Design review of a minibinder against RimM

The target is ribosome maturation factor RimM from Holdemania.

Target sequence: METKQRKGESPMKKMIIGKIVNTFGIRGELKVVPDTDFVEERFAPGQTLTVCLPEGDQEVTIAAVKEHKGLLLVLLEGVTNINQVERYKGCELAVDQEALPPLAEGEYYFFQLKGLKAIDPQGNELGTVVRMEASAAQNLIRLKKPDGKQALIPYIDVFVKQVDLQAKTITLDLIEGLL

Starting binder sequence: SRTREELEYFQKLLRILKERLRKDPEAFSAKDKKAIREIEKLVKKLEKQLAKEEYFDYLLENYQ

A model of the two together, with the target as the first chain:
């Protein structure tokens, strides 16, 4: 018996992050409209989500995800045909509002990096992280410089030397021409 | 165009990365070297996309 019995505990607090608007393809891919600022984090392979069903919530795990025409195409683990997921059509997707898994040392969620003060190795101000941007090739730091202009810096080890979430800084060792 | 601006950015970035790699290869991790290869692939994709956009622009200007 793996069911947990807990006196006095409230149900998980859900945060809605999207809606399943239709099924797609015979393998049971789902068309999902995301409703979150953290699409890439919330809709990543290996993430566990909750399908909000009238008969009760069900946990599902993402096996694959692809953007298609402004929507997400999502395949769930254990799903091999459309009949397994037809009841999910029209259902909302949720996550536990407080449950983000810890990342390995040296890994950070995009939201953790937003707003950090960028400094060079000598402590001089380079700017502020506006946001992280994913691309087909590389994650990029969008940096707003003190003069108000923006630069894009690849998130790679030769440039990114330290992230200090306590001090709220990111240390960048940049080559002239990147700024 | 947006494609041209993106291509120029990554071409410049790639030039900077390759020069730094030549001068100081030990500053680059294995992950960094993989990133350079991925940027090279992106540049080629953008070149193809730009060529398609320029071809359509040529058609619109010369056969309309």
């Amino acid at each position: 018996m793996e069911t947990k019995q807990r006196k006095g505990e409230s149900p998980m607090k859900k945060m809605i992050i999207g809606k399943i608007v239709n099924t797609f393809g015979i393998r049971g891919e789902l068309k999902v409209v995301p409703d979150t600022d953290f699409v890439e984090e919330r809709f990543a392979p290996g993430q566990t989500l909750t399908v909000c069903l009238p008969e009760g919530d069900q946990e599902v795990t993402i096996a694959a995800v692809k953007e298609h025409k402004g929507l997400l195409l999502v395949l769930l683990e254990g799903v091999t045909n459309i009949n397994q997921v037809e009841r999910y059509k029209g259902c909302e997707l949720a996550v536990d509002q407080e449950a983000l898994p810890p990342l390995a040392e040296g890994e950070y969620y995009f939201f953790q990096l937003k707003g950090l003060k960028a400094i060079d190795p000598q402590g001089n101000e380079l700017g502020t992280v506006v946001r992280m941007e994913a691309s087909a090739a590389q994650n990029l730091i969008r940096l707003k410089k003190p003069d108000g202009k923006q630069a894009l810096i690849p998130y790679i080890d030769v440039f990114v030397k330290q992230v200090d979430l306590q001090a709220k800084t990111i240390t960048l060792d940049l080559i002239e021409g990147l700024l | 165009s947006r494609t041209r601006e993106e291509l120029e950015y990554f071409q410049k970035l790639l030039r900077i990365l390759k020069e730094r790699l030549r001068k100081d290869p030990e500053a680059f991790s294995a992950k960094d070297k993989k990133a350079i290869r991925e940027i090279e692939k992106l540049v080629k994709k953008l070149e193809k996309q730009l060529a398609k956009e320029e071809y359509f622009d040529y058609l619109l200007e010369n056969y309309q």

Nothing here was measured: every structure and every effect on binding is a computed prediction.

The first candidate makes Leu13→Phe + Arg20→Ser in the binder's first helix, and predicted affinity falls. The binder docks differently, with position 13 moving from target Pro154 to Gly177 and Leu178. Serine is too short to replace the arginine, which lay against target Val158 and Ile175 and formed a salt bridge with Asp173. Either change could be responsible, and the starting design remains the parent sequence.

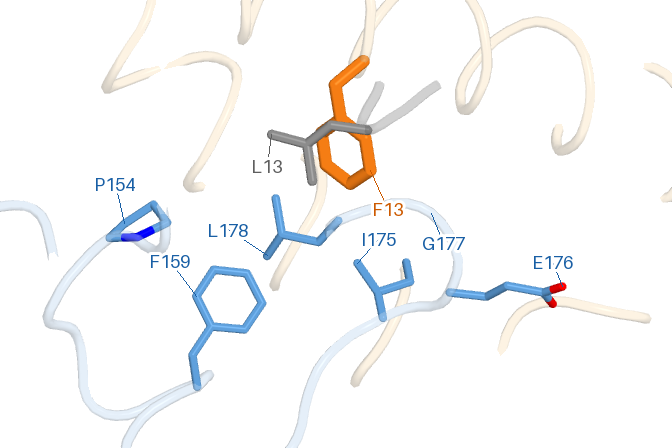
Leu13→Phe near target Pro154, Gly177 and Leu178, with the old side chain gray, the new one orange and the target's residues blue. Throughout, dashed lines are the polar contacts of just the one model drawn; the text goes by what most predictions agree on, which may be fewer bonds.

With Leu13→Phe + Asp32→Thr + Leu42→Lys, predicted binding is greatly reduced, and the model finds no reliable placement for the binder. In the parent sequence, Leu13 meets target Pro154, Leu42 covers Ala137, and Asp32, in the second helix, hydrogen-bonds to the backbone of Asp157 and Val158. A carboxylate is well suited to backbone NH groups, so threonine may be a poor substitute.

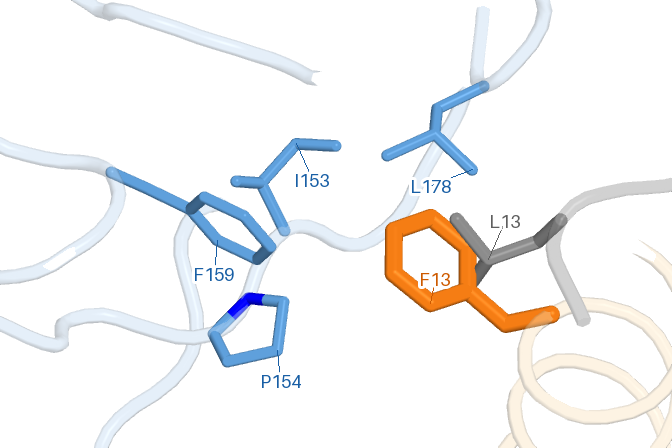
Leu13→Phe among target Ile153, Pro154, Phe159 and Leu178.

The effect predicted for Phe10→Ala + Lys31→Leu + Asp32→Glu is negative, again with an uncertain pose. Binder Phe10 and Lys31 only grazed target Leu140 and Asp157, respectively. Glutamate keeps the charge of Asp32 but carries it farther out, which could spoil the backbone hydrogen bonds, though that change is not tested alone.

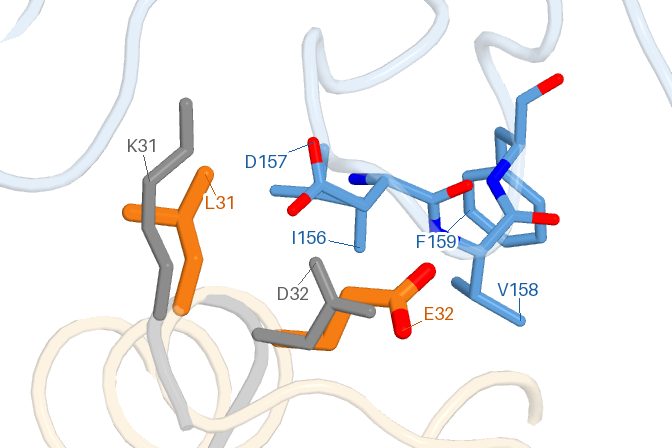
Asp32→Glu and Lys31→Leu near target Ile156 to Phe159, with the variant laid onto the earlier pose.

Leu17→Met + Lys31→Gln leaves predicted binding essentially unchanged. Leu17, in the first helix, rested on target Phe159; in a different pose, the flexible methionine finds Ile175 and Leu178. Binder Gln31 stays peripheral, brushing target Val158, Lys161 and Asp173. One hydrophobic contact seems to stand in for another, and the parent sequence is retained.

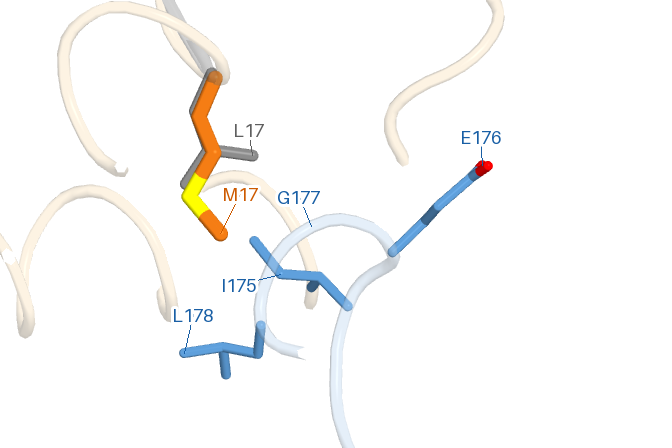
Leu17→Met beside target Ile175 to Leu178, with the old binder laid onto the new pose.

Asp32→Tyr + Ile39→Tyr is predicted to impair binding. The binder reorients, with Tyr32 against target Val158 and Ile175, and Tyr39 against Pro154, Ile156 and Phe159, where Ile39 had only skimmed Ala137. The rings find nonpolar surface, but this apparently does not make up for losing the hydrogen bonds of Asp32.

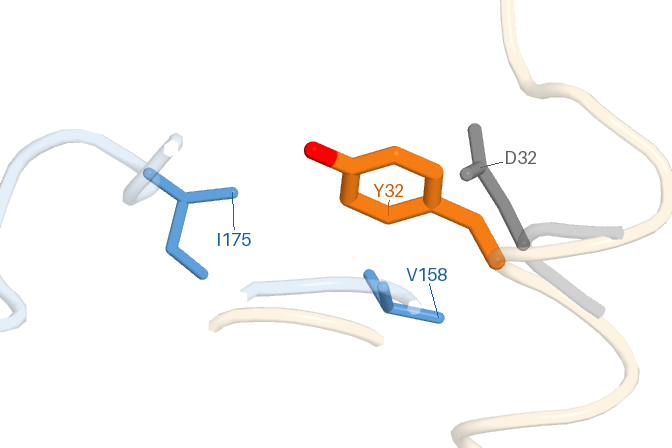
Asp32→Tyr by target Val158 and Ile175, with the old binder laid onto the new pose.

Predicted affinity holds about level with Leu13→Ser + Leu17→Trp + Ala27→Leu. The pose changes: Ser13 leaves target Pro154 and hydrogen-bonds to the Gly177 backbone, while Trp17 leaves Phe159, spreads across Ile175 to Leu178 and bonds to the Glu176 backbone. Position 27, in the binder's loop, loses its faint contact with target Val158. The large indole may offset what the small serine gives up, but none of these changes is kept.

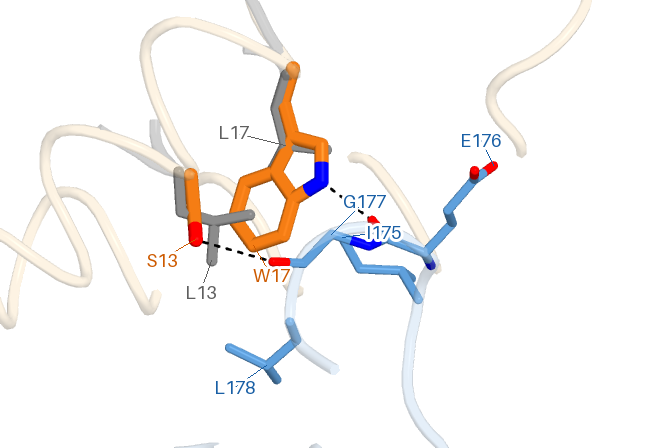
Leu17→Trp and Leu13→Ser along target Ile175 to Leu178, with the old binder laid onto the new pose.

For Leu13→Val + Phe28→Ile + Glu38→Tyr, the predicted effect is roughly neutral. In another altered pose, Val13 sits on target Gly177 and Leu178, and the binder's loop loses the contact Phe28 made with Val158. Tyr38 trades target Ala137 for Gln138, Pro154 and Ile156, hydrogen-bonding to the glutamine. Gains and losses plausibly cancel, and the parent sequence stands.

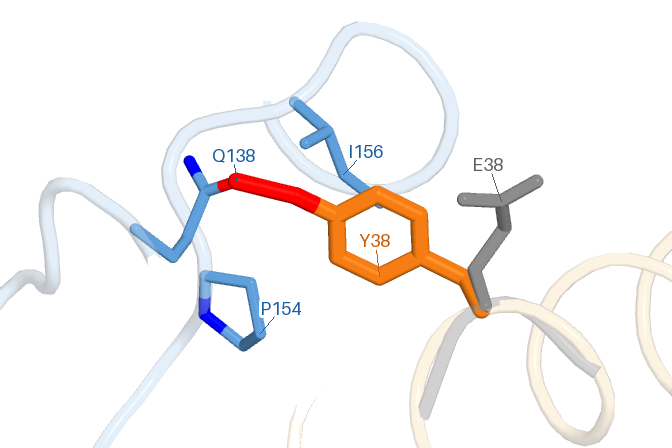
Glu38→Tyr with target Gln138, Pro154 and Ile156, the old binder laid onto the new pose.

With Ile16→Leu + Glu19→Asp, both in the first helix, predicted affinity rises. Leu16 touches the same target residues as isoleucine did, Ile175, Gly177 and Leu178, and position 19 makes no lasting contact before or after, so the contacts do not explain the gain. Leucine may fit the patch better, and it generally favors a helix more. This candidate becomes the parent sequence.

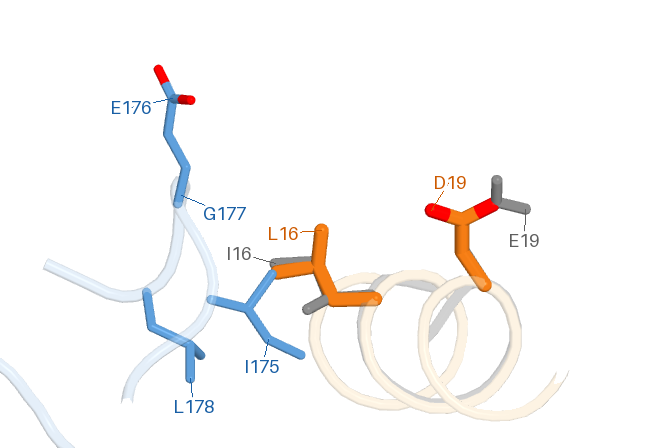
Ile16→Leu and Glu19→Asp, with target Ile175 to Leu178.

Tyr9→Met + Ala27→Leu + Ala35→Pro is predicted to impair binding severely, and no dependable complex emerges. Binder Tyr9 lay on target Leu152 and hydrogen-bonded to its backbone, which methionine's side chain cannot reproduce. Ala27 was marginal, but Ala35 sat against target Gln138 from within the second helix, where proline is likely to distort the backbone.

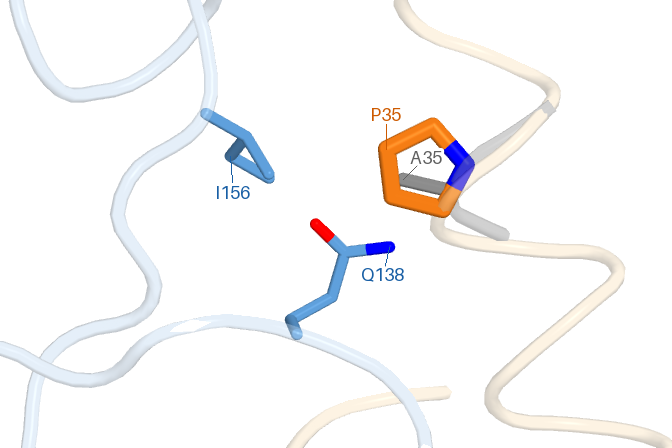
Ala35→Pro near target Gln138 and Ile156, with the variant laid onto the earlier pose.

Predicted binding is reduced by Tyr9→Asp + Lys12→Glu. Neither acidic residue holds on to the target, so the first helix loses the hydrogen bonds from Tyr9 to the Leu152 backbone and from Lys12 to the Gly177 backbone. Carboxylates cannot donate to backbone carbonyls, a likely reason. As the pose shifts, binder Leu13, Leu16 and Leu17 leave target Pro154, Ile175 and Ile156. Binder Arg2 gains a salt bridge with target Glu133, but Glu6 also approaches that negative charge.

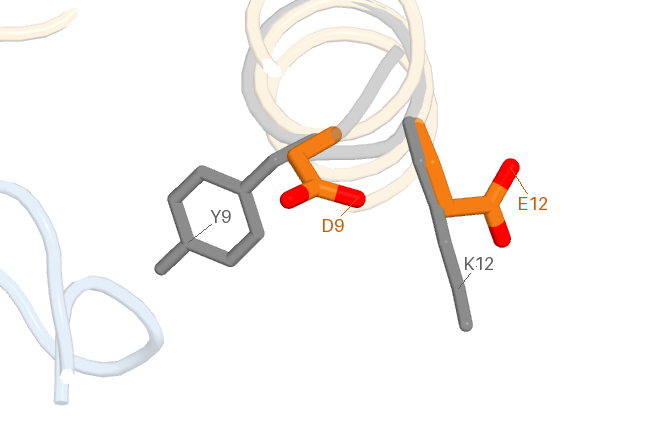
Tyr9→Asp and Lys12→Glu, with the old binder laid onto the new pose and no target residue close enough to draw.

The next candidate carries Leu16→Val + Lys31→Asp + Glu38→Lys, and its predicted affinity falls. The shorter Val16 keeps target Ile175 but no longer reaches Gly177 or Leu178, and Asp31 puts a negative charge beside target Asp157. Lys38 settles on target Ala137 in a shifted pose, while binder Ile39 comes away from Gln138. Both thinner hydrophobic contact and repulsion could contribute.

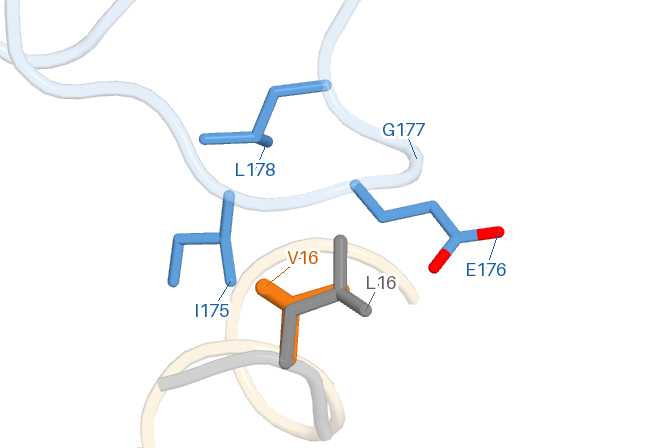
Leu16→Val beside target Ile175 to Leu178.

Tyr9→Gln + Lys12→Arg + Leu13→Val has a negative predicted effect. Gln9 only brushes the area around target Leu152, and Arg12, despite keeping the charge, loses the hydrogen bond to Gly177. Val13 moves from target Pro154 and Phe159 to Gly177 and Leu178, and binder Leu16 and Leu17 lose hydrophobic contacts as the pose slides. Since Val13 appeared earlier in a neutral candidate, the lost hydrogen bonds are the stronger suspects.

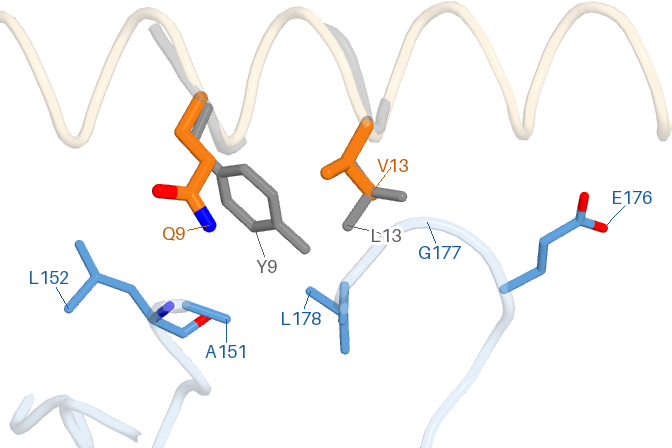
Leu13→Val and Tyr9→Gln near target Ala151, Leu152, Gly177 and Leu178, with the old binder laid onto the new pose.

Under Leu17→Val + Ala27→Met, predicted binding is reduced. Position 17 gives up target Ile156 and Phe159 for Ile175, and Met27 makes no lasting contact. The shifted binder bonds Tyr9 to the target's Leu178 backbone, but Leu16 and Arg20 come off target Ile175, and Phe28 off Val158. Methionine and tryptophan were tolerated at position 17, so valine may simply be too short.

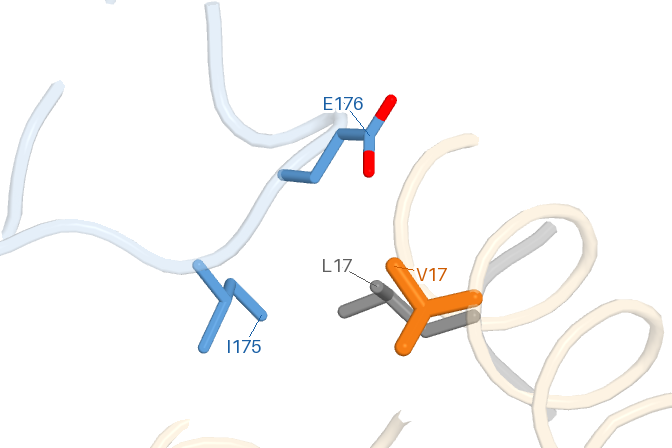
Leu17→Val near target Ile175 and Glu176, with the old binder laid onto the new pose.

Predicted affinity falls steeply with Leu13→Ile + Ala27→Trp, and the binder's position becomes uncertain. Leu13 rested on target Pro154 and Phe159, while Ala27 lay at the fringe of Val158 and Lys161. Isoleucine branches closer to the backbone and could fit differently, or tryptophan could crowd the loop; without a reliable pose, the cause stays open.

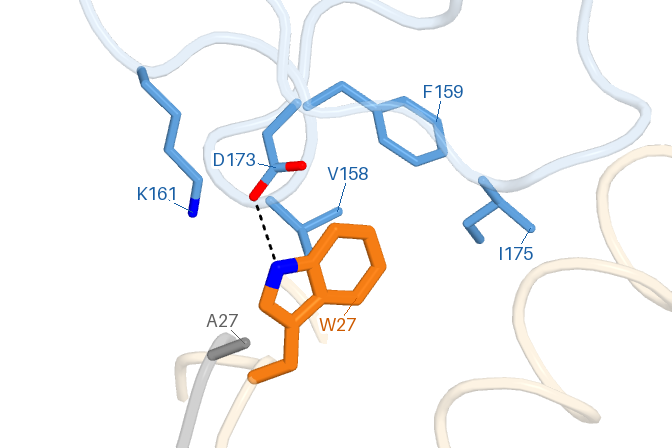
Ala27→Trp near target Val158, Phe159, Lys161, Asp173 and Ile175.

Arg20→Tyr + Leu42→His is predicted to improve binding. Tyr20 gives up the salt bridge with target Asp173 but lays its ring against Val158 and Ile175, while His42 touches Ala137 as leucine did. Binder Tyr9 and Phe10 gain contact with target Leu140 and Ala137, respectively, although Leu16 loses Ile175. Together with the earlier serine result, this suggests that covering nonpolar surface matters more at position 20 than charge, though His42 may share the credit. Both changes enter the parent sequence.

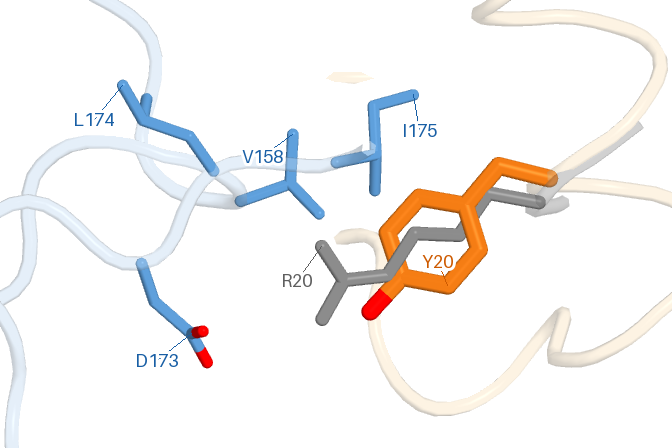
Arg20→Tyr among target Val158, Asp173, Leu174 and Ile175.

The predicted effect of Lys12→Tyr + Asp32→Tyr is strongly negative, with no trustworthy pose. Lys12 bonded to the target backbone at Gly177, and Asp32 to that at Asp157 and Val158. Bulky rings probably cannot recreate either geometry, leaving both helices without these polar anchors.

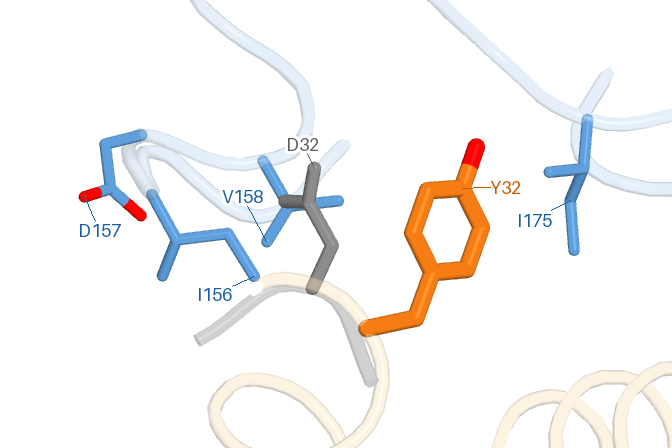
Asp32→Tyr near target Ile156, Asp157, Val158 and Ile175.

With Ser29→Thr + Lys31→Arg + Lys52→Pro, predicted binding is improved. Thr29, in the binder's loop, preserves serine's hydrogen bond to target Asp157, and Arg31 forms a salt bridge with that same aspartate, which lysine had scarcely reached. Position 52, in the third helix, stays clear of the target. The salt bridge is the most evident explanation, although it is not isolated, and all three changes are kept.

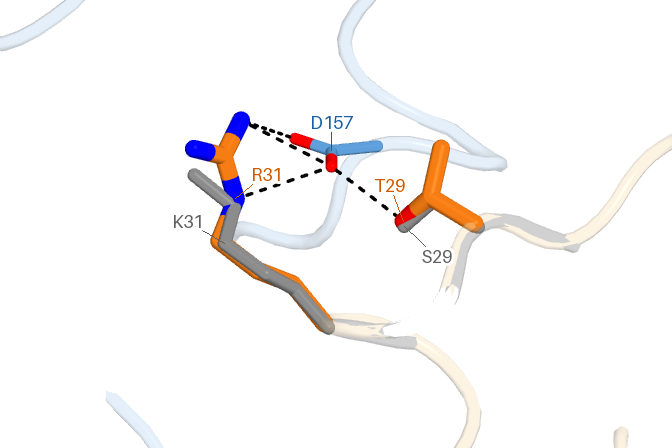
Ser29→Thr and Lys31→Arg at target Asp157.

That candidate is the best overall, with a confidently modelled interface and predicted binding far better than the starting design's. It carries Ile16→Leu + Glu19→Asp + Arg20→Tyr + Ser29→Thr + Lys31→Arg + Leu42→His + Lys52→Pro.

Final binder sequence: SRTREELEYFQKLLRLLKDYLRKDPEAFTARDKKAIREIEKHVKKLEKQLAPEEYFDYLLENYQ

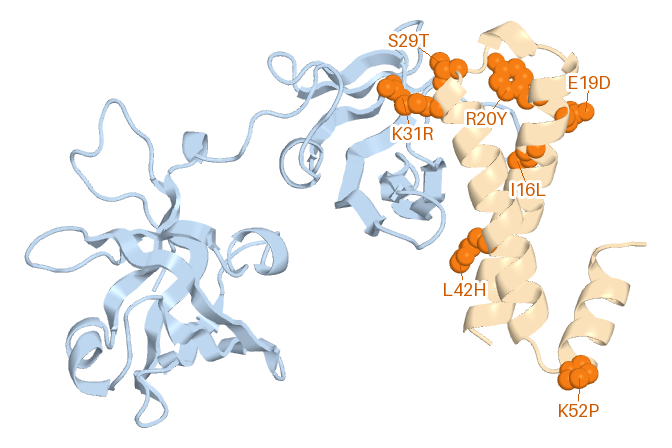
The whole final complex, with the target pale blue, the binder pale orange and the side chains that differ from the start as orange spheres.

Against RimM, the predictions favor a first helix with substantial hydrophobic side chains: binder Phe10 on target Ala137 and Leu140, Leu13 on Pro154, Leu16 on Gly177 and Leu178, Leu17 on Ile156 and Phe159, and Tyr20 on Val158 and Ile175, joined by Phe28 on Val158. Positions 13 and 17 accept some alternatives, but in different poses and without predicted gain.

They also favor keeping the binder residues that hydrogen-bond to the target backbone: Tyr9 at Leu152, Lys12 at Gly177, and Asp32 at Asp157 and Val158. Every candidate replacing any of these has lower predicted affinity, though always alongside other changes. The target's Asp157 side chain is best served by a small hydroxyl residue at binder position 29 and arginine at 31, which may also offset the nearby charge of Asp32. Binder Glu38, Ile39 and His42 complete the interface at target Ala137 and Gln138.

The changes to avoid, on the same grouped and computed evidence, are short side chains at binder positions 16, 17 and 20, acidic ones at 9, 12 and 31, tryptophan at 27, and proline at 35 in the second helix.